Side-chain requirements for a minibinder against a chagasin domain protein

The target is a proteinase inhibitor I42 chagasin domain-containing protein from Nostocales, and the sequence used may be a single domain of it. The site mixes carboxylates and amides with aromatic and aliphatic side chains. A binder must therefore cover nonpolar surface while compensating the polar groups for any water it displaces.

Target sequence: MSKTTLTTGLAMSLILGLFSCTPINAQETYIDNTCTQNQQLDEFDRFTVMSKFEFQTQGQTYWFYSGQYIDASPITCISHPEFQQATPLNIPQIQSGYIEQIDKDPGNKTAFLVTVREGNGIHVPTIQYQLNLSTPDKPVMTKLRSWTSGQ

Starting design, a 93-residue minibinder: MKFRGRIAYFPNLKKGIVSISVVLFEATEEEAREYRREVAEKLNVVKPPKLVALNGPRYRVKLDVRIGDFEEALEKLKKYFDWVDLLELPPKQ

All structures and binding outcomes described here come from computational prediction, and none has been measured. Each variant makes a change to the binder and is compared with the baseline, the best design up to that point.

1. D85N ranks worse than the starting design. In the binder's fifth strand, D85 hydrogen-bonds to target Y98 and N120 and rests against Y98. With asparagine, the complex cannot be modelled with confidence. Since the side chains are nearly the same size, the likely cause is the loss of charge or of an accepting oxygen. Aspartate stays.

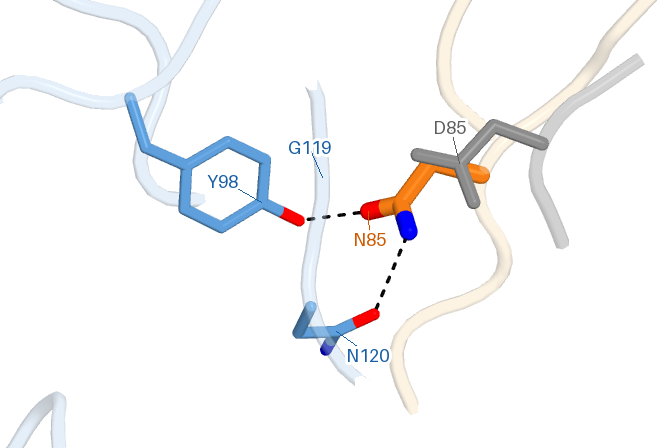
D85N beside target Y98, G119 and N120, with the old side chain in gray, the new one in orange and target residues in blue. The close-ups each come from a single predicted structure, whose polar contacts are dashed; the description keeps to bonds found in a majority of the models.

2. S21N is predicted to be damaging. Binder S21, in the second strand, lies against target D71 and hydrogen-bonds to it, whereas the variant has no dependable placement. Asparagine can also donate a hydrogen bond, so its greater bulk or different geometry may be the difficulty. The baseline is unchanged.

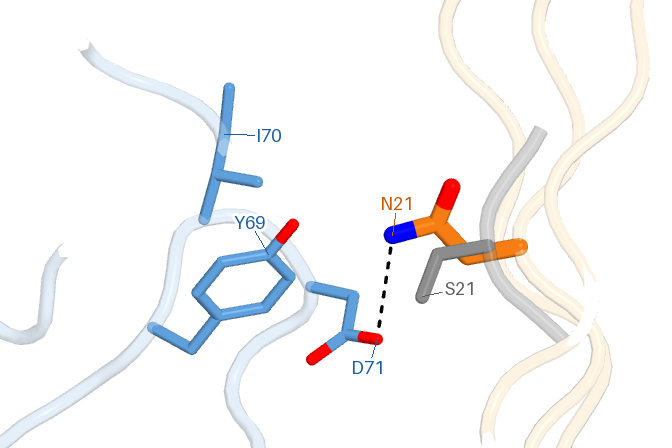
S21N near target Y69, I70 and D71.

3. D85R comes out behind in the prediction and is discarded. A long, cationic donor replaces the short acceptor that meets target Y98 and N120, and no reliable binding arrangement emerges. Together with D85N, this suggests that the position needs a carboxylate.

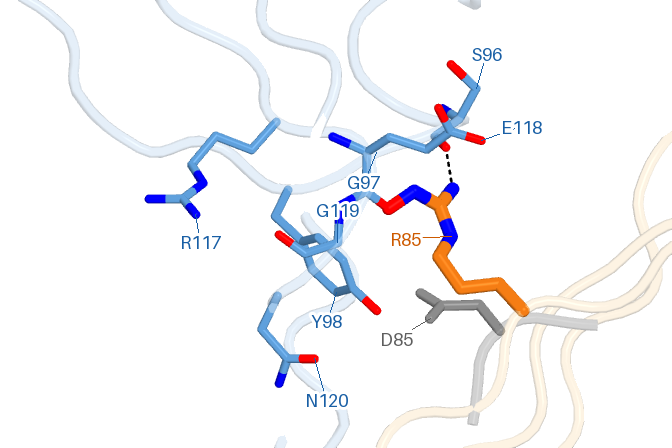
D85R with target Y98, N120 and neighbouring residues.

4. R6M is predicted to destabilize the complex. From the binder's first strand, R6 lies against target Y98 and hydrogen-bonds to both Y98 and S73. Methionine offers a flexible chain without charge or donor groups, which may explain why the variant's position on the target becomes uncertain. Arginine is retained.

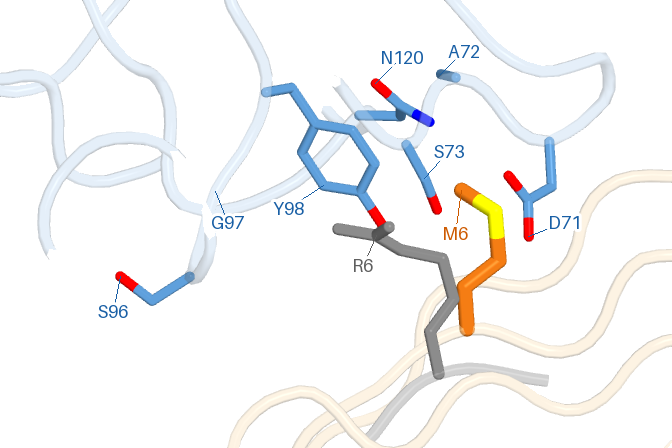
R6M near target D71, S73 and Y98.

5. R6F also ranks worse, leaving the baseline as it is. Phenylalanine could in principle stack on target Y98, but it cannot reproduce the arginine's hydrogen bonds, and the prediction settles on no trustworthy complex. Nonpolar contact alone appears insufficient here.

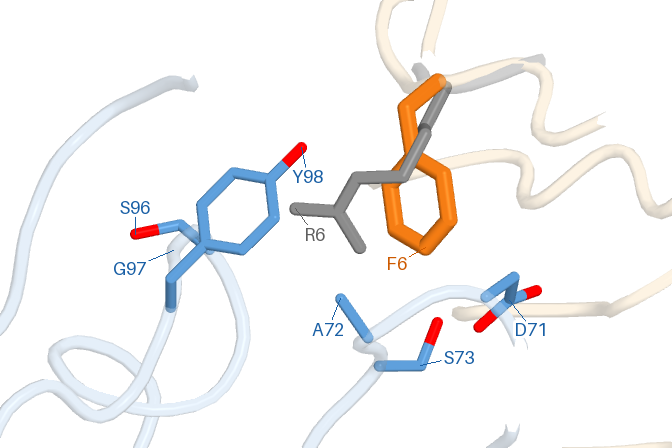
R6F laid onto the earlier design's pose, near target D71, S73 and Y98.

6. K62S is predicted to be advantageous and becomes the baseline. In the fourth strand, the lysine's salt bridge to target D45 gives way to a serine that hydrogen-bonds to target D42 and touches F44. Elsewhere, binder S19 meets F44, binder K50 pairs with D45, and binder R58 bonds to the backbone of target S96. The shorter side chain plausibly lets the sheet settle against this acidic patch while another lysine takes over the charge pairing.

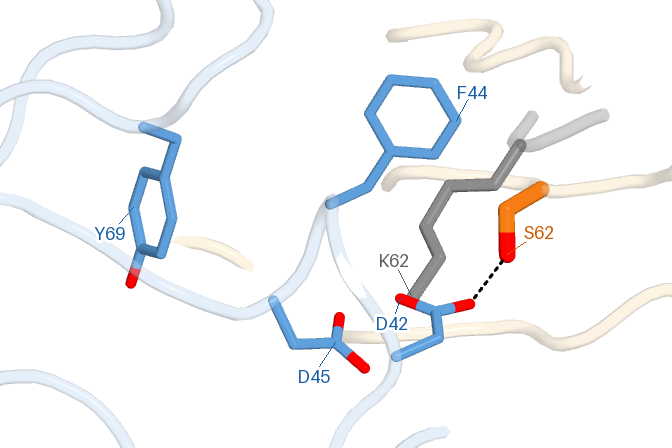
K62S among target D42, F44, D45 and Y69.

7. L87F falls far behind in the prediction and is not kept. Binder L87, in the fifth strand, rests against target D71, but with phenylalanine the binder cannot be placed reliably. A larger, rigid ring may crowd this aspartate, which several binder residues already surround.

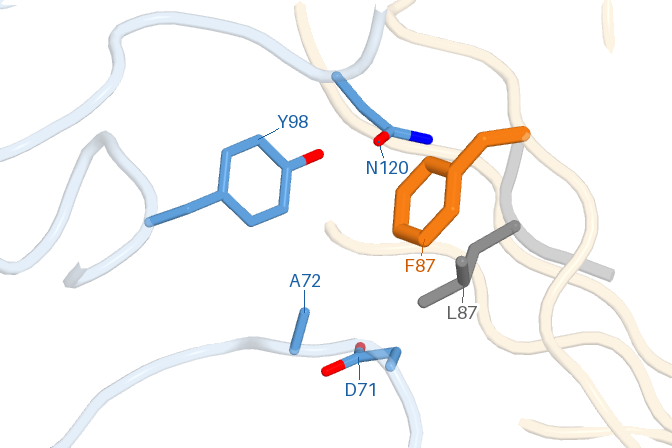
L87F with target D71, A72, Y98 and N120.

8. R6Y is predicted to be strongly damaging. In the current baseline, binder R6 hydrogen-bonds to target S73, Y98 and the backbone of D71, and lies against A72 and Y98. The tyrosine variant yields no credible arrangement. A hydroxyl on a rigid ring seems a poor substitute for a charged group that donates in several directions, and arginine remains.

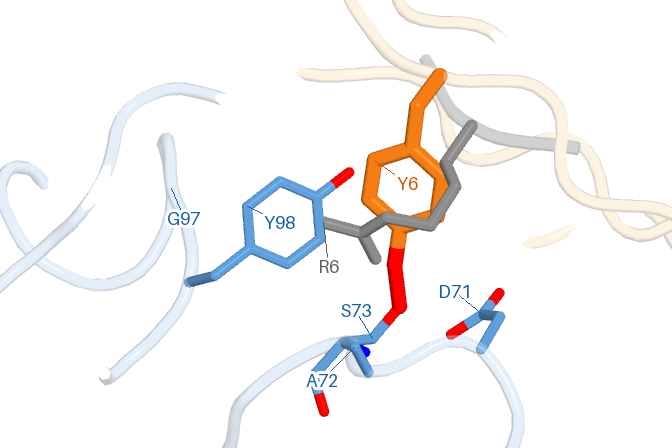
R6Y near target D71, A72, S73 and Y98.

9. V52I comes out ahead in the prediction and is carried forward. Valine, in the binder's third strand, has no persistent contact with the target, while isoleucine reaches target D42. The bond between binder R58 and the backbone of target S96 disappears. The added methylene may help fill the edge of the interface, although so modest a contact is an uncertain explanation.

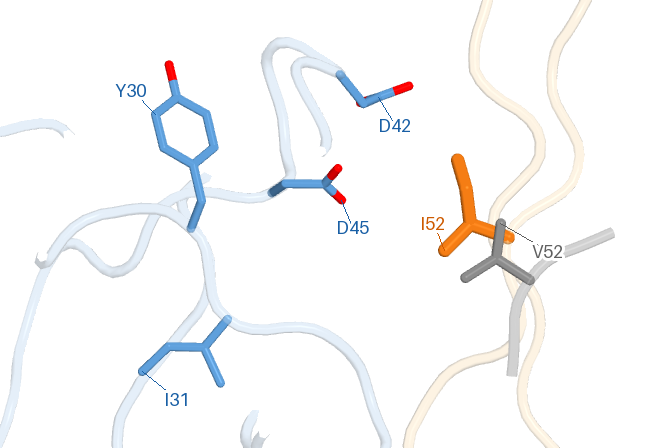
V52I with target Y30, I31, D42 and D45.

10. R6E ranks far worse and is dropped. The arginine lies against target A72 and Y98 and hydrogen-bonds to Y98; with glutamate, the modelled binding geometry is unreliable. Beyond removing the donor groups, the change puts negative charge near target D71, where it is probably repelled.

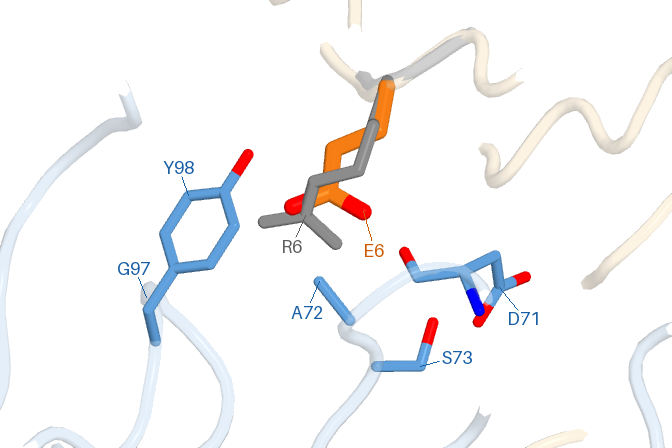
R6E laid onto the earlier design's pose, near target D71, A72 and Y98.

11. N55Q is predicted to stabilize the complex and joins the baseline. In a binder loop, N55 touches target I75 and hydrogen-bonds to Q95 through both backbone and side chain. Glutamine keeps the I75 contact but leaves Q95, lying against target N33 and bonding to the backbones of N33 and T76. Its extra length apparently brings the amide to main-chain groups, whose limited mobility can make them good partners.

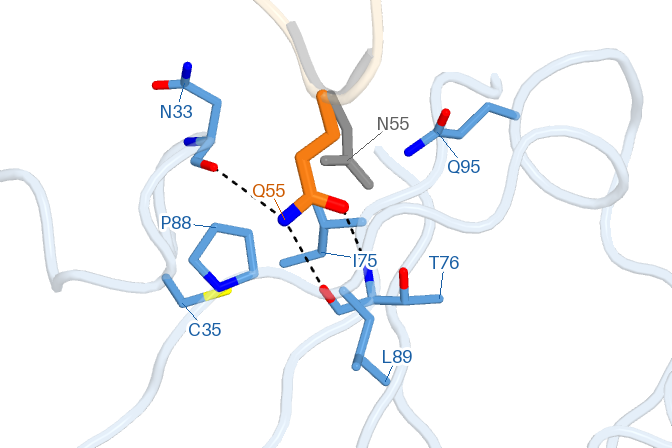
N55Q among target N33, I75, T76 and Q95.

12. R58N ranks better and is adopted. At this fourth-strand position, arginine lies against target Q95 and hydrogen-bonds to its backbone, while asparagine keeps only the hydrogen bond. No new contact accounts for the gain. One possibility is that a short side chain makes the same bond while giving up less conformational freedom.

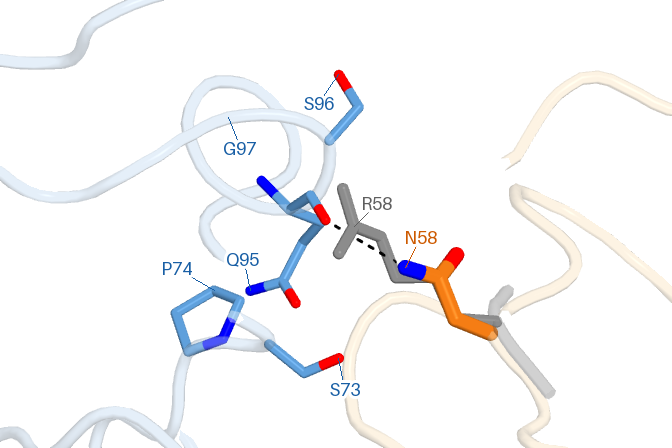
R58N near target Q95, S96 and G97.

13. R6T is predicted to destabilize the complex severely, so the baseline stands. Threonine keeps a hydrogen bond to target Y98 but loses the packing against A72 and Y98 and the bond to the D71 backbone. The backbone bond from binder L86 to target N120 also goes. In exchange, binder Q55 touches target Q95, binder W83 touches target E118, binder D85 gains a bond to N120, and binder K92 moves away from the like-charged target R46. These do not compensate, suggesting that position 6 needs arginine's reach as well as its polarity.

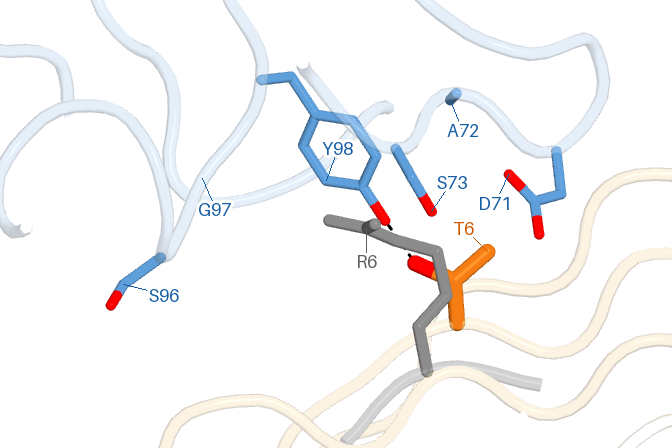
R6T near target D71, A72, S73 and Y98.

14. G56A is predicted to be tolerated, ranking about level with the baseline. Glycine and alanine alike only graze target Q95 from this binder loop. There seems to be room for a methyl group but little for it to do, and glycine is kept.

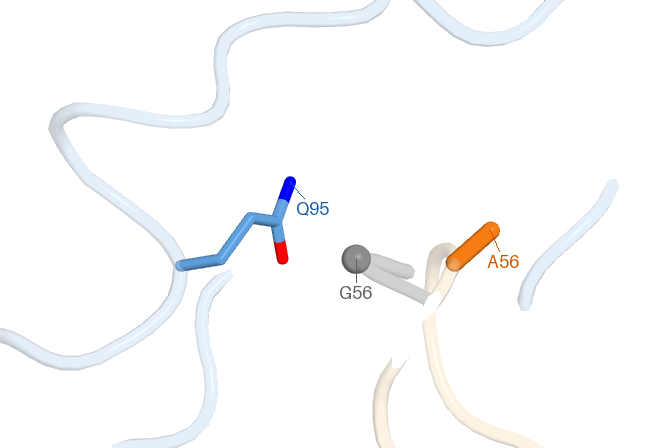
G56A beside target Q95.

15. Q55Y comes out far behind in the prediction and is rejected. Tyrosine retains the contacts with target N33 and I75, including the N33 backbone bond, and also touches target P88 and Q95. However, it loses glutamine's hydrogen bonds to target T76. The wider interface shifts as well: binder A53 bonds to N33 through its backbone, binder K50 trades its bond to the target L41 backbone for salt bridges with D42 and D45, and binder S62 releases D42. The ring probably displaces the binder, and its broader contact does not repay the lost bonds.

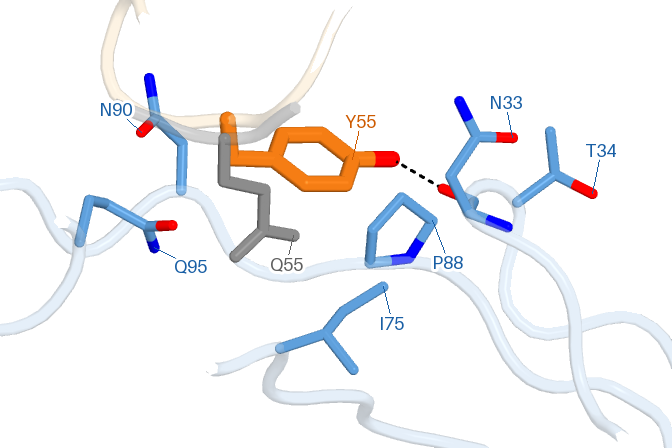
Q55Y with the old binder laid onto the new pose, near target N33, I75, P88 and Q95.

16. I52S makes no appreciable difference to the ranking, and isoleucine stays. In this baseline binder I52 touches target L41. Serine makes no lasting contact, and binder K50 loses its bond to the L41 backbone. These contacts appear dispensable, which cautions against reading the earlier V52I gain as a requirement for hydrophobic packing.

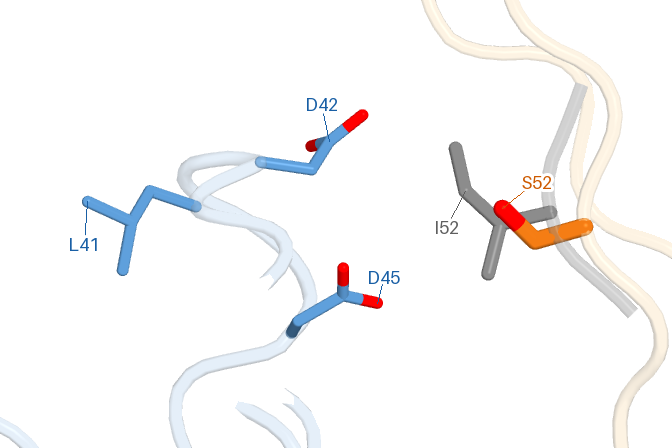
I52S near target L41, D42 and D45.

The best design overall carries V52I/N55Q/R58N/K62S. It ranks far better than the starting design, and its interface is predicted with confidence.

Final sequence: MKFRGRIAYFPNLKKGIVSISVVLFEATEEEAREYRREVAEKLNVVKPPKLIALQGPNYRVSLDVRIGDFEEALEKLKKYFDWVDLLELPPKQ

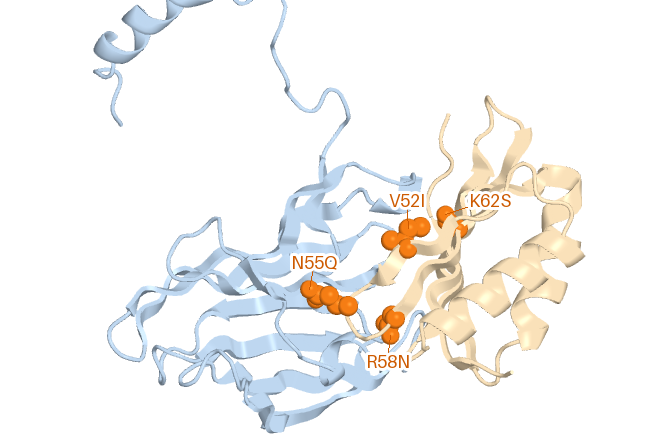
The whole final complex, with the target in pale blue, the binder in pale orange and the side chains that differ from the start as orange spheres.

The predictions favor a binder anchored around target D71, Y98 and N120. Binder position 6 needs arginine, which spans the D71 backbone and Y98; the nonpolar, aromatic, acidic and short polar replacements tried all fare worse. Position 85 favors aspartate against Y98 and N120, beside the backbone bond from binder L86. Around D71, the predictions prefer serine at 21 and leucine at 87 to the larger residues tried. Binder R60 pairs with target D45 and D71, and binder F10 and S19 cover target F44, although no variant tests these positions.

Further out, the predictions favor neutral polar side chains of suitable length: serine at 62 for target D42, glutamine at 55 for target N33 and T76, and asparagine at 58 for the target Q95 backbone. Positions 52 and 56 allow some latitude. The changes to avoid are aromatic rings at 6, 55 and 87, added bulk at 21, and removal or reversal of the charge at 6 or 85.